The target is the FlgN protein from Gammaproteobacteria.

Target sequence: MAVTNNRLLLELEKYRREINREIINPVIPELSLEDLKPLLSMVAHTRAAYISELLDIASLSPNSVPSADQIKQLRNCRETFDELVAAVNALETVIQRDYLDVKTTQRNS

Starting minibinder sequence: SSEEEEEEGSEEEEEEERKRNMKRFLIVFLKILLIDLSPEQLKELFEYIEEFQKASPEGQEEIIEEAEEEFLN

Backbone model:
């Protein structure tokens, strides 16, 4: 019996999900809202560090351009945020693709 | 015994519904997390989280839609 392209693609997707779940589930426990809430604080702190660094530079050099070291530190703050964004997007994909299990709050009594 | 089986089957359906809702809510939460939220918007987000945890499955669906409309549209 011939296998259509759509059928083959569905079977490959099922296999990919099974493989990813098999590898991820032992490493990442059931994901909960409590696991994710600290990300709000982490993002806020990262944004605050970037803004604080900008304001510190302006206060120390009000009539001149920032030094190379000051720009490097400012860039590090931005790159930290960019890395967090990439990690959050990867986590969204894992959840959306059903590669891990989630914990419901009403069933853990 | 028969009623216990029906209740367990209904509890399994509700648990699957809550699991689907939790996955949807976590995805919405992650998208909101990436937005540059004001302090007032952060307070509203925490209120949505508290309401979601208390809600029935139908209420959870409503909260997800409201949060998407409030923050992502």
């Amino acid at each position: 019996m011939a296998v259509t392209n759509n059928r083959l693609l569905l079977e490959l997707e099922k296999y990919r999900r099974e493989i990813n779940r098999e590898i991820i589930n032992p490493v990442i426990p059931e994901l909960s809202l409590e696991d994710l809430k600290p990300l709000l604080s982490m993002v806020a702190h990262t944004r605050a560090a970037y803004i604080s660094e900008l304001l510190d530079i302006a206060s120390l050099s009000p009539n001149s351009v920032p030094s190379a070291d000051q720009i490097k530190q400012l860039r590090n703050c931005r790159e930290t945020f960019d890395e967090l964004v990439a990690a959050v997007n990867a986590l969204e994909t894992v959840i959306q693709r059903d590669y891990l299990d989630v914990k419901t709050t009403q069933r853990n009594s | 015994s028969s009623e216990e089986e029906e209740e367990e089957g209904s509890e399994e359906e509700e648990e699957e519904e809550r699991k689907r809702n939790m996955k949807r809510f976590l995805i919405v939460f992650l998208k909101i997390l990436l937005i540059d939220l004001s302090p007032e918007q952060l307070k509203e987000l925490f209120e949505y989280i508290e309401e979601f945890q208390k809600a029935s499955p139908e209420g959870q669906e409503e909260i997800i839609e409201e949060a998407e409309e409030e923050f992502l549209n």

Binding was never measured, and all structures and outcomes described here are computed predictions.

The first variant, L45I, leaves predicted binding essentially unchanged. Leu45, in the binder's second helix, rests against target Leu40, whereas isoleucine makes no consistent contact with the target. This contact therefore appears dispensable. The starting design remains the parent sequence, which changes only when a variant improves on it.

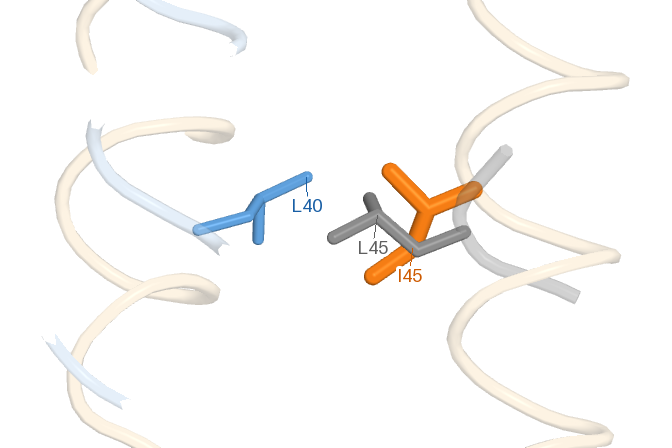
L45I beside target Leu40, with the old side chain in gray, the new one in orange and the target in blue. Dashes in these pictures mark polar contacts in a single prediction; a bond that most other predictions lack is treated as absent in the text.

With L33Q, predicted binding is far weaker. Binder Leu33, in the first helix, sits against a hydrophobic patch formed by target Leu39, Leu40, Val43 and Val88. With glutamine there, the binder can no longer be placed reliably on the target, probably because burying a polar amide among these side chains is costly.

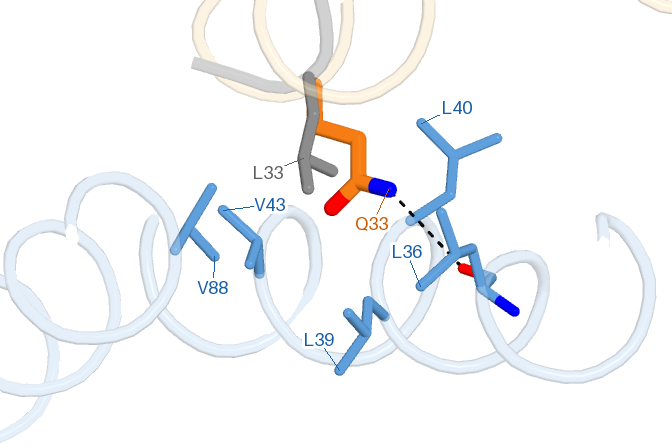
L33Q with target Leu36, Leu39, Leu40, Val43 and Val88.

Combining K19Q with L33Q is also predicted to impair binding severely. Binder Lys19 lies against target Thr104 in the parent sequence, but the variant has no dependable binding arrangement. Since L33Q alone does comparable damage, the effect of K19Q cannot be judged.

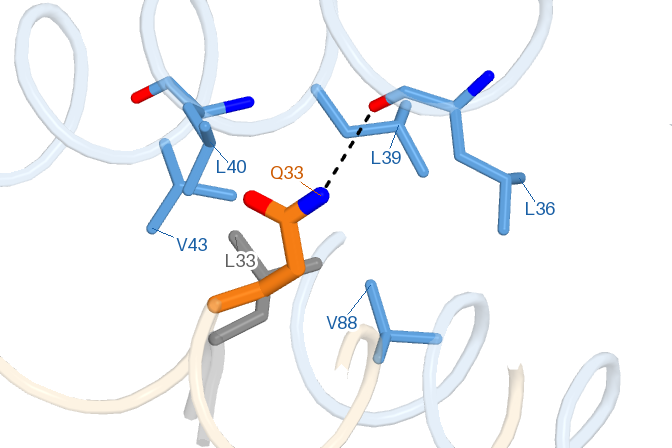
L33Q in the double variant, with target Leu39, Leu40, Val43 and Val88.

The replacement K23Y is expected to hurt binding. Lys23, in the binder's first helix, lies along target Ile95 and Val102 and forms a salt bridge with Asp98 in a target loop. Tyrosine keeps the nonpolar contacts and hydrogen-bonds to Asp98 and the backbone of target Leu100, yet these neutral bonds apparently do not make up for the lost charge pair.

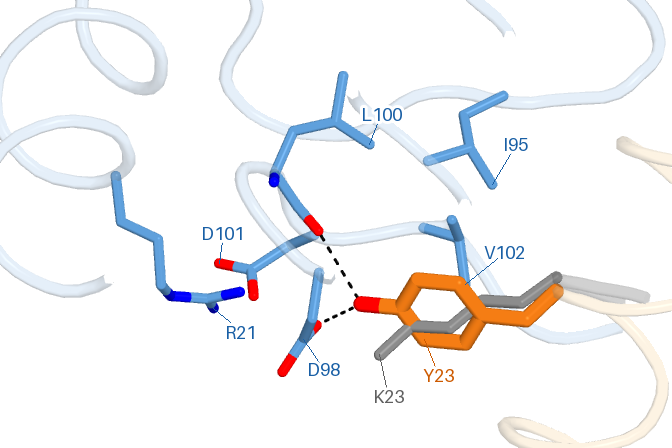
K23Y with target Ile95, Asp98, Leu100 and Val102.

Predicted binding is weaker when E15Q and L30G are made together. Binder Leu30 fits among target Leu36, Val88, Leu91 and Glu92, whereas glycine only grazes Val88. Gln15 loses the hydrogen bond that Glu15 makes to target Thr104, and binder Leu33 parts from target Val43 and Val88. New contacts with target Thr105 do not compensate. Glycine plausibly leaves a cavity and loosens the helix, although the two replacements are not tested separately.

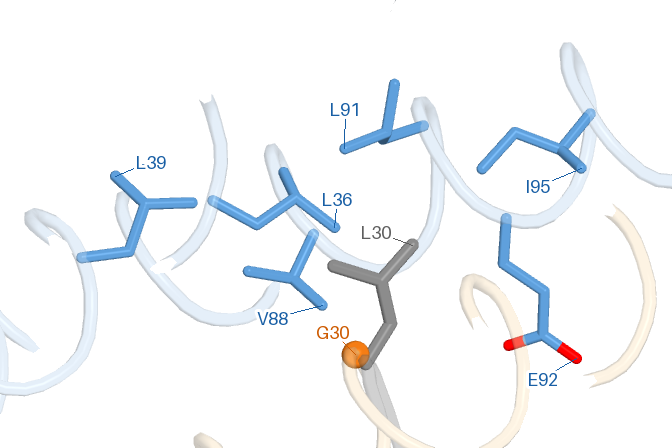
L30G with target Leu36, Val88, Leu91 and Glu92.

L34S is predicted to impair binding. At the end of the binder's first helix, Leu34 covers target Val85 and Val88, which the small, polar serine hardly reaches. Binder Leu33 and Asp36 also lose their packing against target Val43 and Arg47, respectively, suggesting that a bulky hydrophobic side chain here helps seat its neighbors.

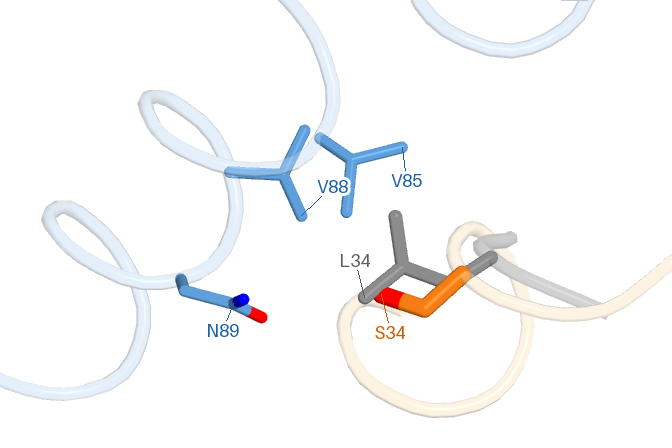
L34S with target Val85, Val88 and Asn89.

For K23L, predicted binding is weaker. Leucine preserves the contacts with target Ile95 and Val102 but cannot form the salt bridge to Asp98. Together with the tyrosine variant, this points to positive charge as the valuable feature of binder position 23.

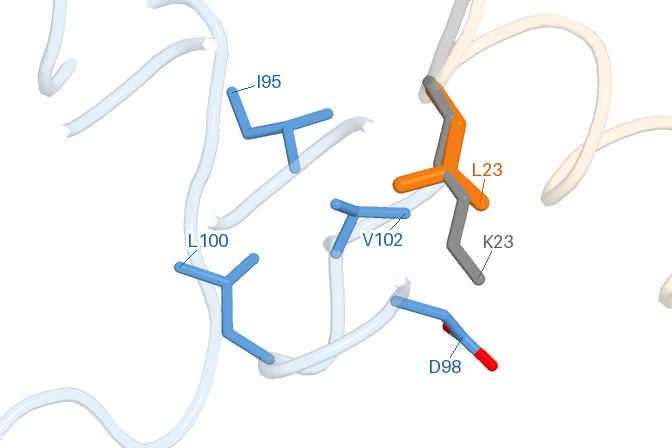
K23L with target Ile95, Asp98 and Val102.

D36P is predicted to improve binding. Asp36, in the loop after the binder's first helix, forms a salt bridge with target Arg47; proline gives this up but still leans against the arginine. The contacts alone do not explain the gain, though proline may stiffen the loop in a suitable shape. This variant becomes the parent sequence.

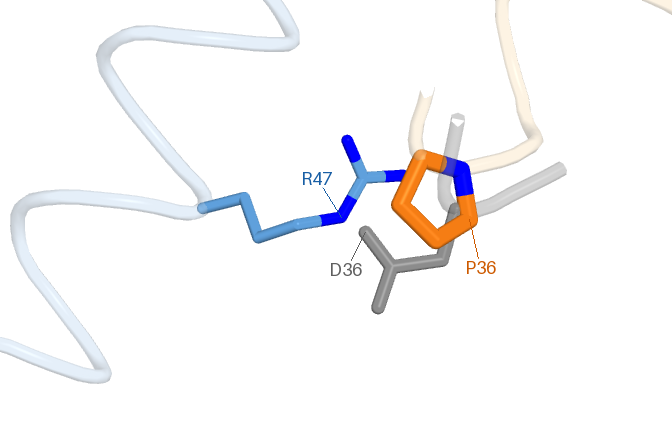
D36P beside target Arg47.

Together, K19I and L33I are expected to help binding. Binder Ile19 retains the contact with target Thr104, and Ile33 stays on target Leu39, Leu40 and Val88 while losing Val43. Nearby packing shifts: target Leu33, for example, now meets binder Ile49 and no longer Met22. Unlike glutamine, isoleucine keeps position 33 hydrophobic, but neither replacement can be credited alone. Both are carried forward.

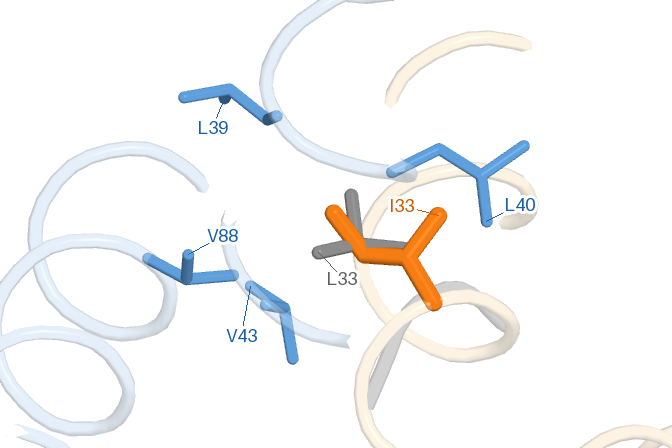
L33I with target Leu39, Leu40, Val43 and Val88.

The I35L variant is predicted to bind about as well as the parent sequence. Either side chain at this binder loop position merely brushes target Arg47, so there is probably little to gain or lose. Ile35 is retained.

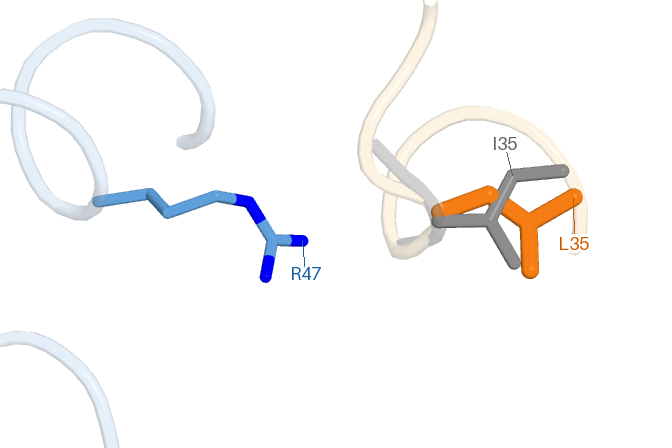
I35L beside target Arg47.

Pairing E15Y with F29Q makes predicted binding weaker. Binder Tyr15 rests on target Thr104 without the glutamate's hydrogen bond. Binder Phe29 spans target Leu36 and Lys37, while glutamine reaches only Leu36, which also loses its contact with binder Leu30. Despite some new contacts elsewhere, the missing aromatic surface, the missing hydrogen bond or both could account for the decline. Neither replacement is kept.

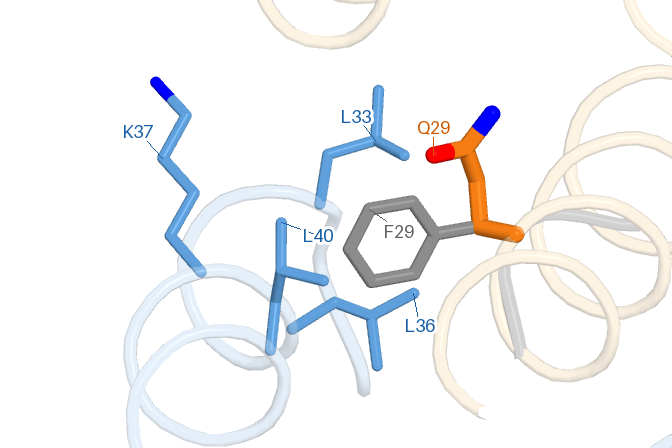
F29Q with target Leu33, Leu36, Lys37 and Leu40.

I33P is expected to hurt binding greatly. Binder Ile33 engages target Leu39, Leu40 and Val88, but with proline no trustworthy complex emerges. Proline lacks the backbone amide hydrogen used in helical bonding, so it probably distorts the first helix at this patch, in contrast to its favorable effect at loop position 36.

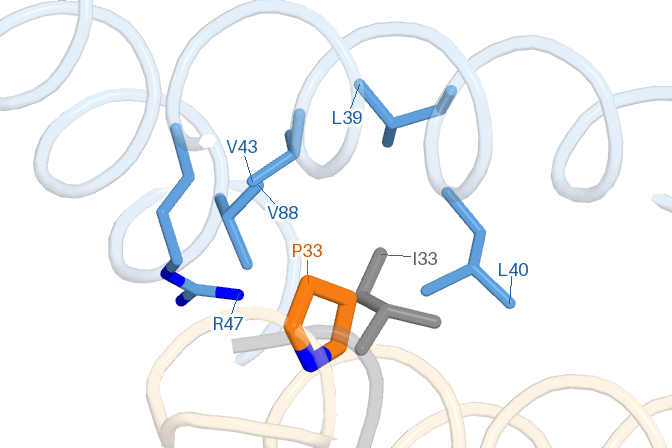
I33P with target Leu39, Leu40, Val43 and Val88.

K54N makes no appreciable difference to predicted binding and is not adopted. Lys54, in the binder's second helix, has only a glancing contact with target Arg107, and asparagine has no persistent partner, consistent with a peripheral position.

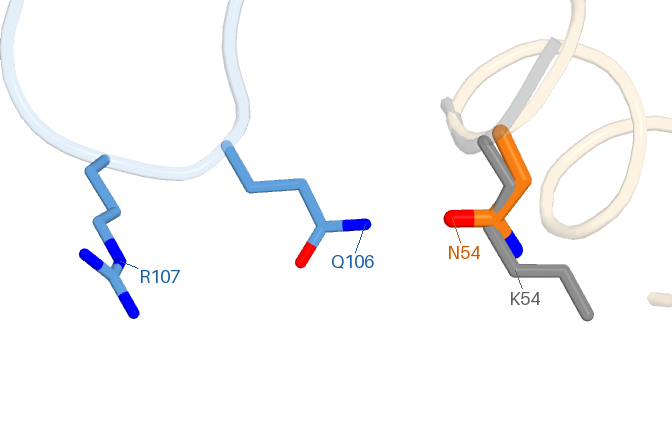
K54N near target Gln106 and Arg107.

With L26M, predicted binding is stronger. Leu26, in the binder's first helix, already contacts target Leu31, Leu33, Leu36, Ile95 and Val102. Methionine keeps all of these and also reaches target Ser32, so its longer, more flexible side chain seems to fill this largely hydrophobic site better. Met26 joins the parent sequence.

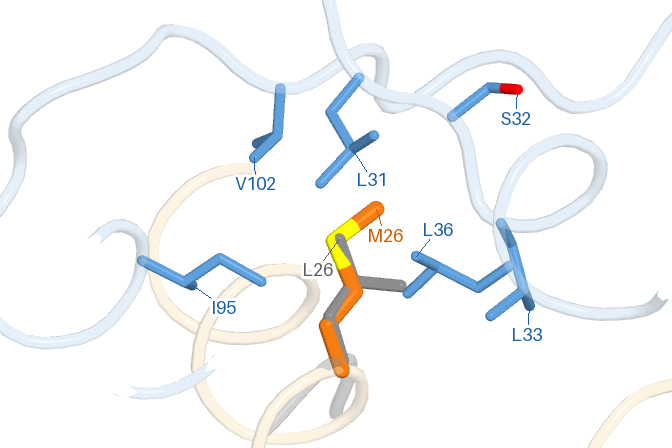
L26M with target Leu31, Ser32, Leu33, Leu36, Ile95 and Val102.

Repeated on this parent sequence, K23Y is again predicted to impair binding. Tyrosine lies against target Ile95, Asp98 and Val102 and hydrogen-bonds to Asp98 and the Leu100 backbone. As before, the loss of the salt bridge seems to outweigh the added contacts, and binder Lys23 stays.

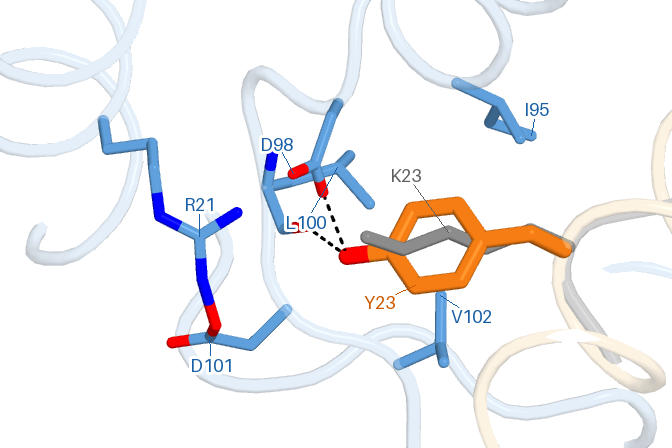
K23Y with target Ile95, Asp98, Leu100 and Val102.

The double replacement K23R and K31R has little effect on predicted binding. The arginines preserve the lysines' salt bridges, from binder position 23 to target Asp98 and from position 31 to target Glu92. Some packing changes, with Arg23 no longer meeting target Val102, but conserving the charges appears sufficient. The parent sequence keeps both lysines.

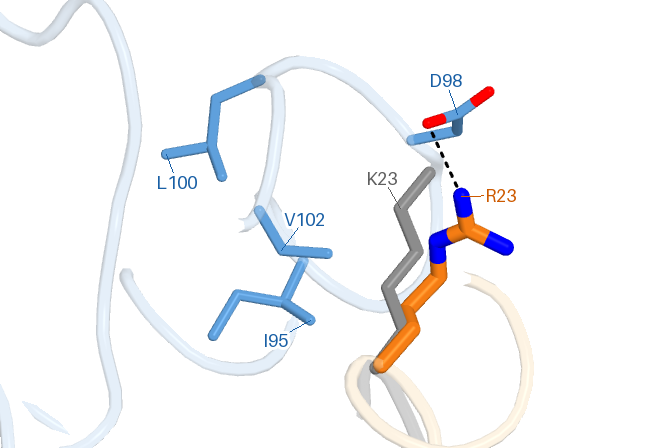
K23R with target Ile95, Asp98 and Val102.

Predicted binding stays about level with Q53K. Gln53, in the binder's second helix, makes only marginal contact with the target. Lysine gains a salt bridge to target Glu34 but comes close to the positive charge of target Lys37, and the attraction and repulsion may cancel. The replacement is not carried forward.

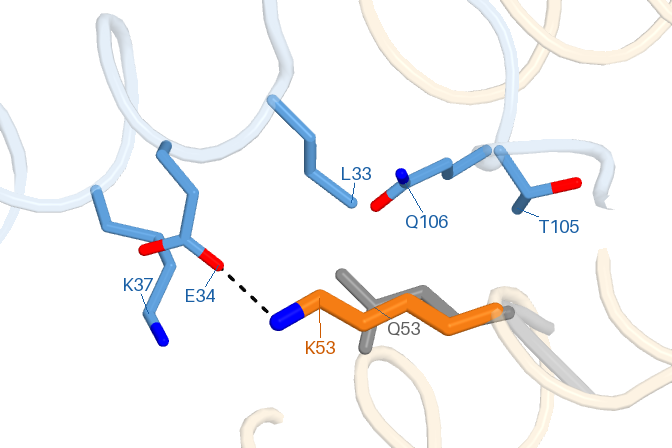
Q53K with target Leu33, Glu34 and Lys37.

The best design overall carries K19I, L26M, L33I and D36P. Its interface is modelled with confidence, and its predicted binding is far stronger than that of the starting design.

Final sequence: SSEEEEEEGSEEEEEEERIRNMKRFMIVFLKIILIPLSPEQLKELFEYIEEFQKASPEGQEEIIEEAEEEFLN

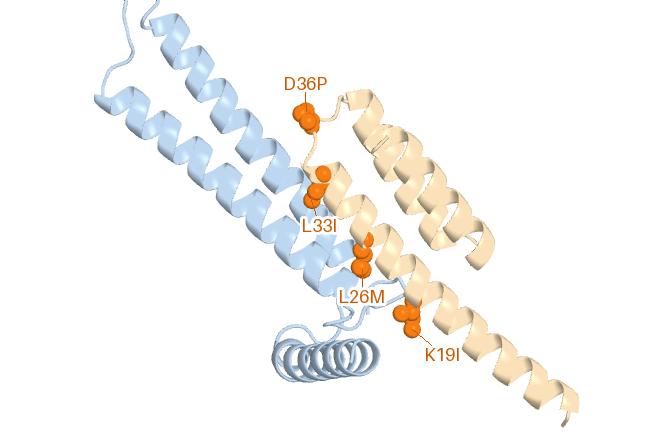
The final complex, with the target in pale blue, the binder in pale orange and the side chains that differ from the start as orange spheres.

Against FlgN, the predictions favor a binder helix with a continuous hydrophobic face. Methionine suits position 26, between target Leu31, Leu33, Leu36, Ile95 and Val102, and leucine or isoleucine suits position 33, against target Leu39, Leu40 and Val88. Binder Leu34 is best kept large and nonpolar, as probably are Phe29 and Leu30, although these two are changed only in double variants. Beside this face, the predictions favor a positive side chain at binder position 23 to pair with target Asp98. Binder Lys31 pairs similarly with target Glu92, though its charge is never removed. Proline is favored in the loop at position 36, while the replacements tried in the second helix matter little. The changes to avoid are polar or very small residues on the hydrophobic face, proline within the helix at position 33, and neutral residues at position 23, even when they add contacts.